Biochemist: What surface does this minibinder cover on its target, a CPCC family cysteine-rich protein from Actinomycetes? Here are the starting sequences.

Target: MEPRRRGCLHSSPARRAGRCPRTSQSADNALLESRWVRARLALKMGGMHLRYPCVCCGHLTLNDGPDSHQICPVCFWEDDVMHVRWPDRAGGANRSSLLDAQRDFIAIGACEGRFLEHVRPPDGDEPLDPNWRPIDLSRDRFESWAASVAAWPDDLTVLYWWRYRDNGFWRRG

Binder: DVVERVIAIVERRGGPRARALRAAIREYEREGGKLTREVFEEVKKFGFSSGDLSDEEYEVFREFRRLLRRQ

A model of the two together, with the target as the first chain:
């Protein structure tokens, strides 16, 4: 039911992983990936249109994603996956880096101070994704912009750092 | 129109990413707006490579991205 359609711009040749008895994923990472799938199914079974979390604030505010370029009404972050791949870089769709925006949201309630008059509290149908957490650079690893040569994954949700206990997608290869 | 405003920003800023985005916009215009995905990707690369856009410039690009997403 997966990735034949959404959020995938590149084909995914996972042939090597399928042939190895010893997977490159830890058991904890596999459990976190299963919880992601179950959480998406629970949202669908609850009669809600499938919602995506805003990576800045964690609330389920986006109707499409990742990389939808919708603006989160809670924190005013624009959903640009460039900031998820390189969360320390400013200058994408958002003026702030994702790291700075998460810090600012916690401190002032918006991804940037200039948006304070535009944000609002989450509605009851916009709960915090229970699996989302802010980036923690002591445990989460991201690709370096200067050294980046890897193709984008077909399923962009694999870039969500909270899906992994530690390291993340870019440490799996 | 928003396309003209984007072109003005791109030409004012210059540089290799600006030239790439300007070329993508020319092709977009020549093809009657049929290459929106390609222009969209160049817009993203321009912003990430160019550093600090002003608040006004960010709003112009935000409007342009919405236009391209709607097709």
């Amino acid at each position: 039911m997966e990735p034949r359609r959404r959020g995938c711009l590149h084909s995914s040749p996972a042939r090597r992983a399928g042939r190895c008895p010893r997977t490159s994923q830890s058991a904890d990472n596999a459990l976190l990936e299963s919880r992601w799938v179950r959480a998406r199914l629970a949202l669908k079974m609850g009669g809600m249109h499938l919602r995506y979390p805003c990576v800045c604030c964690g609330h389920l505010t986006l109707n499409d994603g990742p990389d939808s370029h919708q603006i989160c009404p809670v924190c005013f972050w624009e959903d640009d996956v460039m900031h998820v791949r390189w969360p320390d870089r400013a200058g994408g769709a958002n003026r702030s880096s994702l790291l700075d925006a998460q810090r600012d949201f916690i401190a002032i309630g918006a991804c940037e101070g200039r948006f304070l008059e535009h944000v609002r509290p989450p509605d009851g149908d916009e709960p915090l994704d229970p699996n989302w957490r802010p980036i923690d650079l002591s445990r989460d690893r991201f690709e370096s912009w200067a050294a980046s040569v890897a193709a984008w994954p077909d399923d962009l949700t694999v870039l969500y750092w909270w899906r992994y206990r530690d390291n993340g997608f870019w440490r799996r290869g | 129109d928003v396309v003209e405003r984007v072109i003005a920003i791109v030409e004012r800023r210059g540089g290799p990413r600006a030239r790439a985005l300007r070329a993508a916009i020319r092709e977009y215009e020549r093809e009657g707006g049929k290459l929106t995905r390609e222009v969209f990707e160049e817009v993203k690369k321009f912003g990430f490579s160019s550093g600090d856009l002003s608040d006004e410039e960010y709003e112009v690009f935000r409007e342009f991205r919405r236009l391209l997403r709607r097709q």

Structural biologist: Its third and fourth helices cover a patch of strands and loops flanked by short helical stretches. The target offers acidic Asp67 and Glu78, basic Arg95 and Arg114, and packing surfaces around His69, Met82 and the loop from Gly91 to Asn94. All the structures and binding effects we discuss are predicted, and none is measured. Each step mutates the baseline, meaning the best design so far.

Biochemist: The first step combines K44Y, F48K and R62K. How does it fare?

Structural biologist: It is a poorer predicted binder, with no reliable placement on the target. In the baseline, Lys44 pairs with the target's Asp67, Arg62 pairs with Glu78, and Phe48 nestles against Met82, Trp86 and Trp145. Losing a charge at 44 or putting one in that greasy patch could each hurt, but their effects can't be separated.

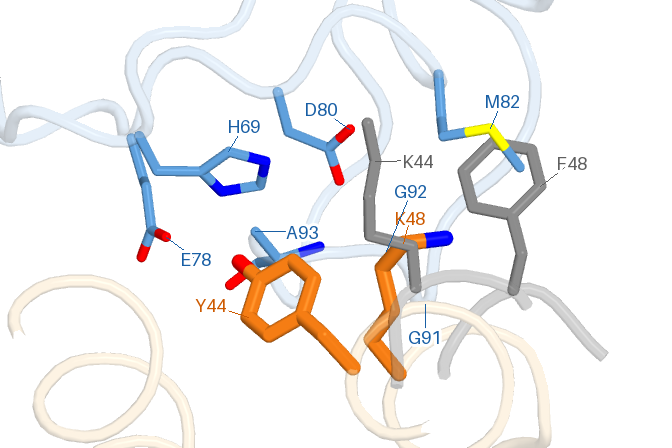
F48K and K44Y overlaid on the baseline pose near target His69, Asp80 and Met82, with old side chains gray, new ones orange and target residues blue. These views use one predicted model apiece and draw its polar contacts as dashes; some don't hold up in repeat predictions, and the text doesn't count them.

Biochemist: What about E57G, in helix 4?

Structural biologist: By the model, it is less likely to bind, and its pose is uncertain. The binder's Glu57 has no stable contact with the target, so contacts don't explain this. Flexible glycine may weaken the helix.

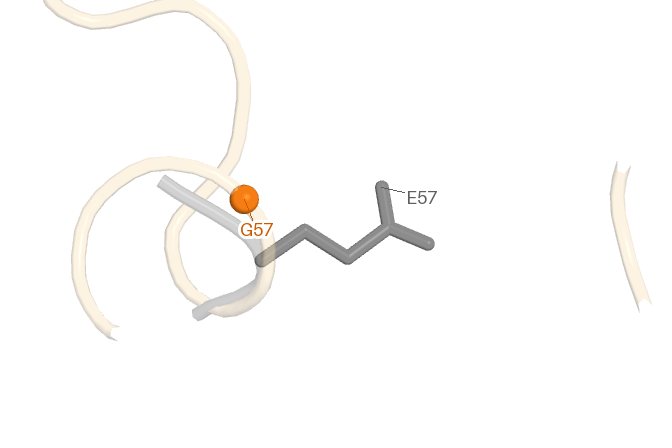
E57G overlaid on the baseline pose, with no target residue close enough to draw.

Biochemist: And F48H with D55L?

Structural biologist: That pair makes a poorer predicted binder, with no dependable pose. Histidine is smaller and more polar than the phenylalanine lying against the target's Met82, and leucine cannot replace Asp55's salt bridges to target Arg95 and Arg114. Either could be responsible.

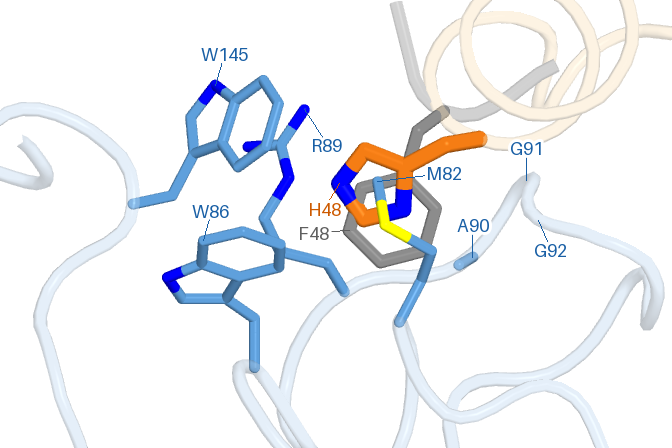
F48H overlaid on the baseline pose beside target Met82, Trp86 and Trp145.

Biochemist: How do F40Y, L53A and S54M do together?

Structural biologist: The variant is less likely to bind, by the model, and cannot be placed with confidence. Phe40 rests on the target's His69 in the baseline, while the binder's loop residues Leu53 and Ser54 only graze Arg95. The added hydroxyl or the reshaped loop might be at fault.

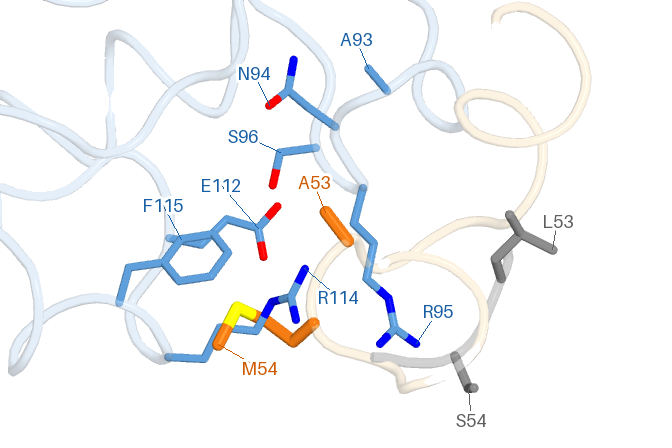
L53A and S54M overlaid on the baseline pose near target Asn94, Arg95 and Arg114.

Biochemist: What happens with D55L and R69K?

Structural biologist: We get a poorer predicted binder, again without a trustworthy pose. The binder's Arg69 only brushes target Ser68, and lysine keeps its charge. I suspect the loss of Asp55's salt bridges, though that mutation isn't tested alone.

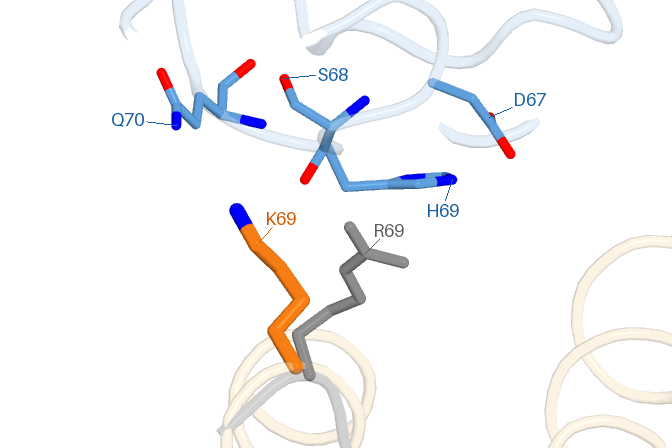
R69K overlaid on the baseline pose near target Asp67, Ser68 and His69.

Biochemist: And F48W by itself, in helix 3?

Structural biologist: It is more likely to bind, by the model, and becomes the baseline. Tryptophan keeps the packing on target Met82, although phenylalanine's other contacts, including those with Trp86 and Trp145, drop away. A larger ring may suit this hydrophobic patch, but the contacts here don't account for the gain.

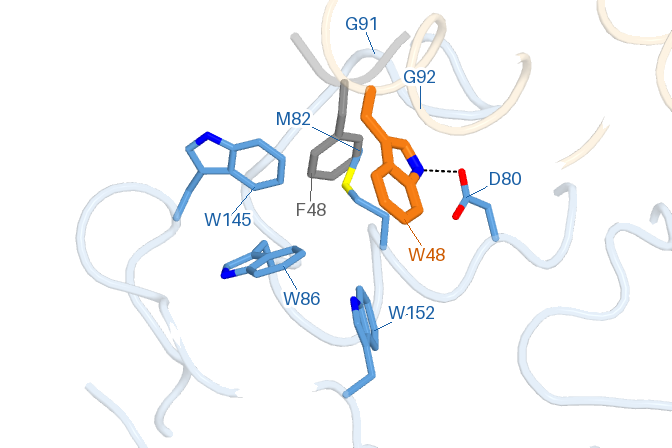
F48W among target Asp80, Met82, Trp86, Trp145 and Trp152.

Biochemist: On that baseline, what do D55M and Y58D do?

Structural biologist: They give a far poorer predicted binder, with no settled pose. Methionine removes the charge facing the target's Arg95 and Arg114, and aspartate removes the ring lying on Asn94 and Arg95. Moving the acid a turn along the helix apparently doesn't compensate.

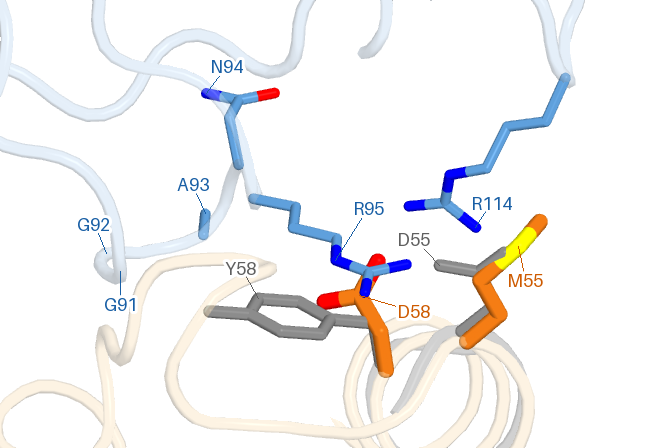
Y58D and D55M overlaid on the baseline pose beside target Asn94, Arg95 and Arg114.

Biochemist: What about R66E, further along helix 4?

Structural biologist: By the model, it is much less likely to bind, and no convincing pose emerges. The binder's Arg66 makes only glancing contact with target Ile71, too little to explain that. Perhaps a new negative charge is repelled by this acidic side of the site, around Glu78.

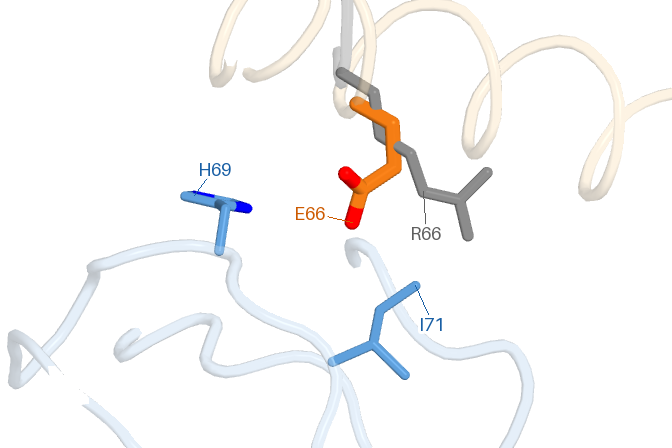
R66E near target His69 and Ile71.

Biochemist: How does the set R17E, S50A, E59D and V60I fare?

Structural biologist: It is a better predicted binder, so all four carry forward. Asp59 keeps the salt bridge that glutamate makes with target Arg114, using a shorter side chain. Ala50 gives up serine's faint touch on Gly91, and positions 17 and 60 have no lasting target contact before or after. No single mutation can take the credit.

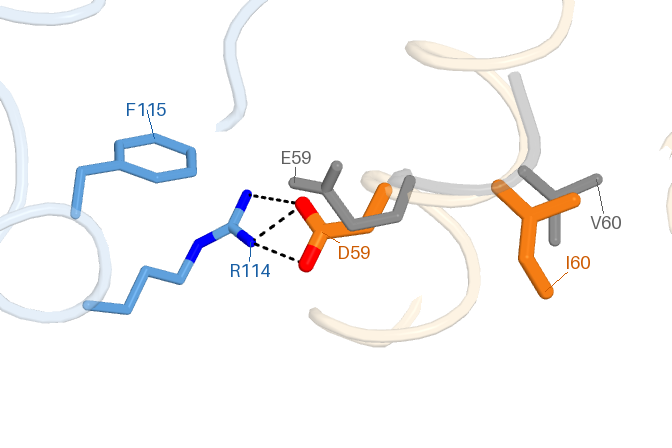
E59D and V60I near target Arg114 and Phe115.

Biochemist: And L53V with R65M?

Structural biologist: That design is less likely to bind, by the model. Val53 retains the backbone hydrogen bond to target Arg95, but Met65 loses arginine's salt bridge to Glu78 and its hold on Ala93. The binder shifts, gaining hydrogen bonds to Asn94 and Arg95 while its Phe40 and Lys44 leave His69 and Asp67. Arg65 may help fix the orientation, although valine could contribute to the shift.

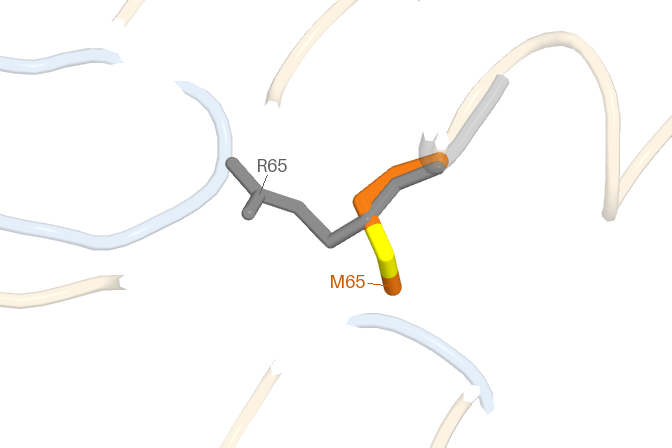
R65M with the old binder overlaid on the new pose and no target residue close enough to draw.

Biochemist: What does S54T do, in the loop before helix 4?

Structural biologist: It yields a better predicted binder and joins the baseline. Serine just skims target Arg95, and threonine has no persistent contact, so the interface offers no explanation. The branched side chain might steady the binder's loop.

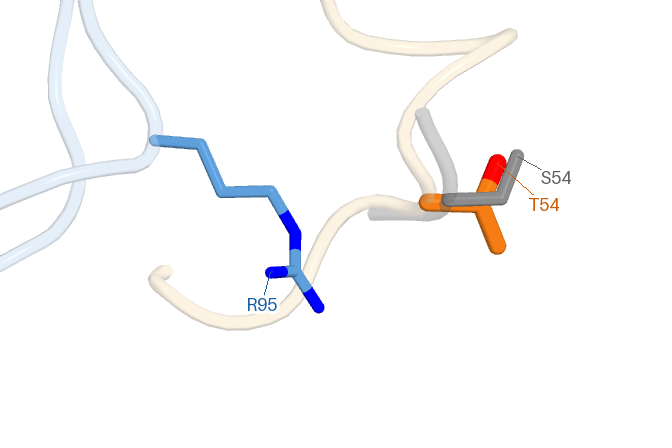
S54T near target Arg95.

Biochemist: How about G14P and S49V?

Structural biologist: Together they make the design more likely to bind, by the model, and both stay. Neither position engages the target, before or after, but the binder's Gly47 gains a backbone hydrogen bond with target Gly92. Proline may stiffen its loop, or valine may adjust the end of helix 3.

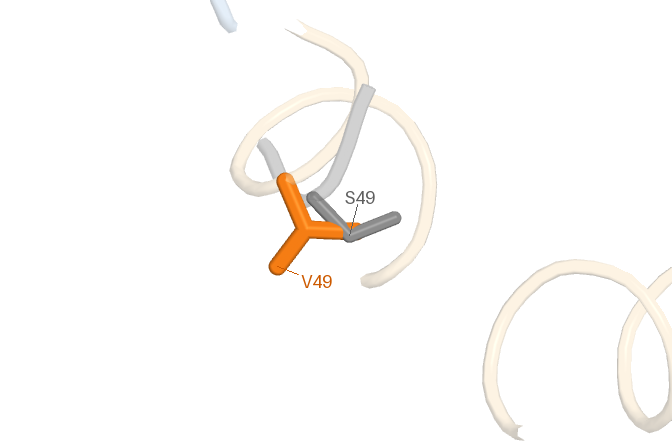
S49V, with no target residue close enough to draw.

Biochemist: What comes of K44A and Y58F?

Structural biologist: A far poorer predicted binder. Ala44 loses both the salt bridge to target Asp67 and the packing on His69, whereas Phe58 still covers Asn94 and Arg95 and adds Gly91 and Ala93. The binder's Arg66 and Arg69 find new partners, but Phe40 leaves His69, Gly47 leaves Gly92, and Trp48 loses a hydrogen bond it has by now formed with Asp80. Helix 3 seems to loosen, which points toward K44A without clearing Y58F.

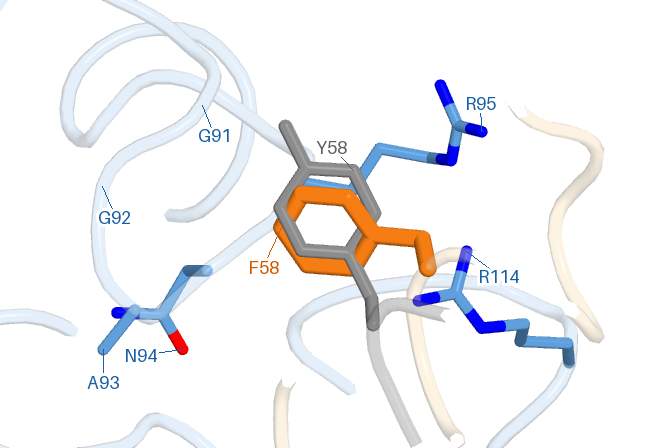
Y58F beside target Gly91, Ala93, Asn94 and Arg95.

Biochemist: And L21A, E42A and G47N?

Structural biologist: This combination is a better predicted binder and becomes the baseline. Asn47 keeps the backbone hydrogen bond to target Gly92 and also packs against it. Meanwhile the binder's Lys44 gains a hydrogen bond to His69, and Trp48 reaches Trp152. Helix 3 appears better seated, though the two alanines, neither in steady contact with the target, may share the credit.

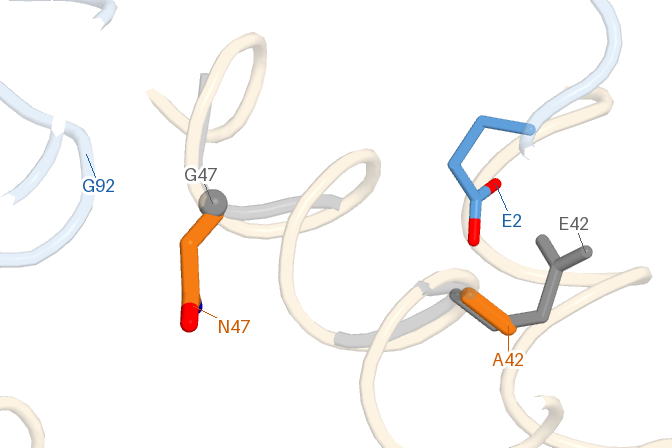
G47N and E42A with target Glu2 and Gly92.

Biochemist: How do E38K and K44I fare?

Structural biologist: By the model, the design is far less likely to bind. Position 38 stays out of contact. Ile44 packs on target His69 and Ala93, but cannot make lysine's salt bridge to Asp67 or its hydrogen bond to His69. The binder's Trp48 also trades Trp152 for His83, Arg89 and Gly91. I infer that packing alone isn't enough at 44, though E38K may matter too.

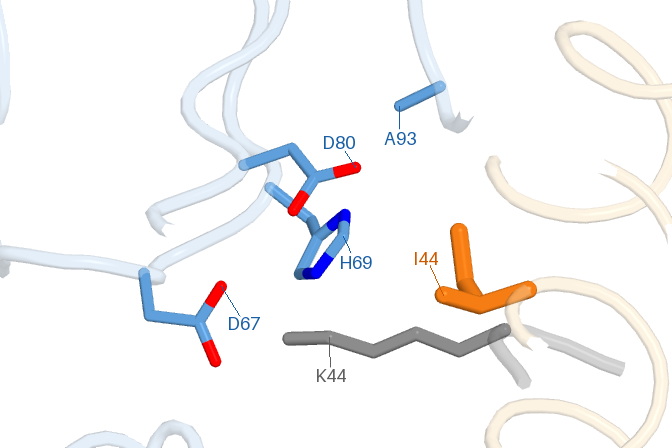
K44I among target Asp67, His69, Asp80 and Ala93.

Biochemist: What about D55S with R65A?

Structural biologist: The result is a much poorer predicted binder. Ser55 hydrogen-bonds to target Arg95 and still packs on Arg114, but the salt bridges are gone. Ala65 is too short to do more than graze His69 and Glu78. New salt bridges form from the binder's Arg37 and Lys44, while Asn47 and Leu53 lose their backbone hydrogen bonds. Relieving Asp55's repulsion from target Glu112 seemingly cannot offset these losses.

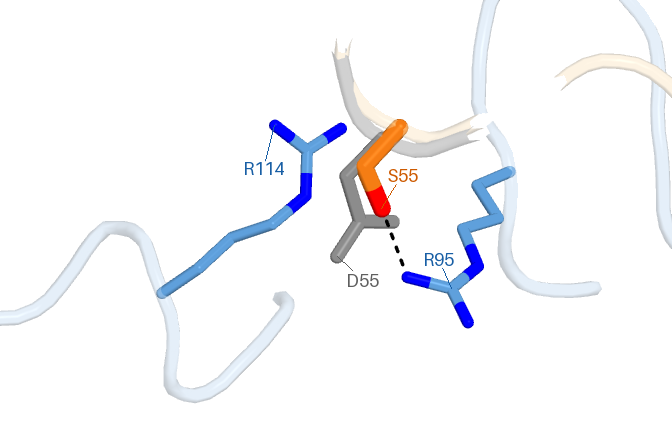
D55S beside target Arg95 and Arg114.

Biochemist: And V10L, W48F and Y58W?

Structural biologist: They leave it much less likely to bind, by the model. Position 10 remains off the interface. Phe48 keeps target Met82 and Trp145 and picks up Trp86, Arg89 and Gly92, but loses Trp152 and, lacking a ring NH, the hydrogen bond to Asp80. Trp58 keeps Arg95 but swaps Asn94 for Gly91 and Gly92. This fits the earlier preference for tryptophan at 48, without isolating it.

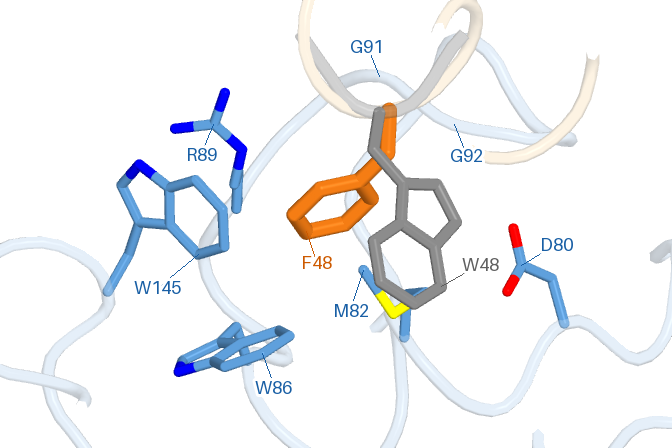
W48F among target Asp80, Met82, Trp86 and Trp145.

Biochemist: What does R62N do, in helix 4?

Structural biologist: It makes a far poorer predicted binder. Arg62 packs on target Ile71, Glu78 and Phe115, forms a salt bridge with Glu78, and hydrogen-bonds to Asn94 and the Phe76 backbone. Short, neutral asparagine only brushes Ala93 and Arg114. The binder's Asn47 also loses its hydrogen bond to Gly92, and Asp55 its packing on Arg114. Arginine's reach and forked, charged tip probably both matter, since lysine keeps the charge and also fares poorly, albeit alongside other mutations.

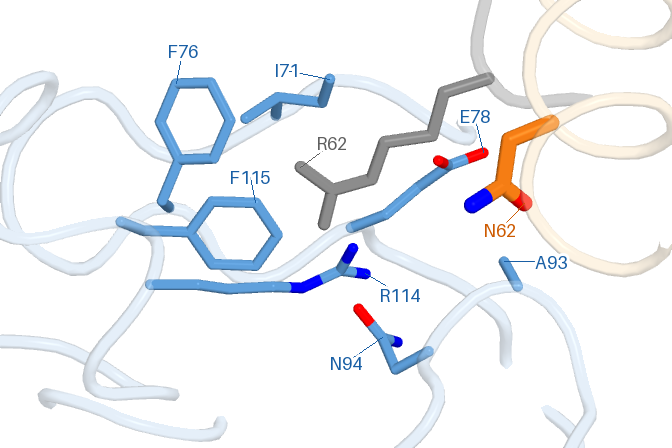
R62N among target Ile71, Phe76, Glu78, Asn94 and Phe115.

Biochemist: Which design is best overall?

Structural biologist: The baseline carrying G14P, R17E, L21A, E42A, G47N, F48W, S49V, S50A, S54T, E59D and V60I. It is a far better predicted binder than the start, with a confidently modelled interface.

Final binder: DVVERVIAIVERRPGPEARAARAAIREYEREGGKLTREVFEAVKKFNWVAGDLTDEEYDIFREFRRLLRRQ

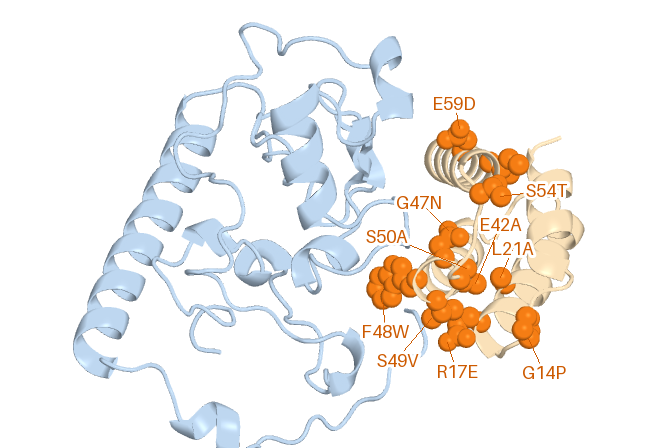
The whole final complex, with the target pale blue, the binder pale orange and side chains that differ from the start as orange spheres.

Biochemist: So what does this target want from a binder?

Structural biologist: The predictions favor matched charges around aromatic packing. On helix 4, that means arginines at 62 and 65 for the target's Glu78, aspartates at 55 and 59 facing its Arg95 and Arg114 patch, and tyrosine at 58 over Asn94 and Arg95. On helix 3, they favor tryptophan at 48 for Met82, Trp145, Trp152 and Asp80, lysine at 44 for Asp67 and His69, phenylalanine at 40 on His69, and asparagine at 47 against Gly92. Threonine is preferred over serine at loop position 54.

They disfavor shortening Arg62, putting glutamate at 66 or placing glycine at 57. Removing the charge at 44, 55 or 65 also looks costly, though that evidence comes only from combined mutations.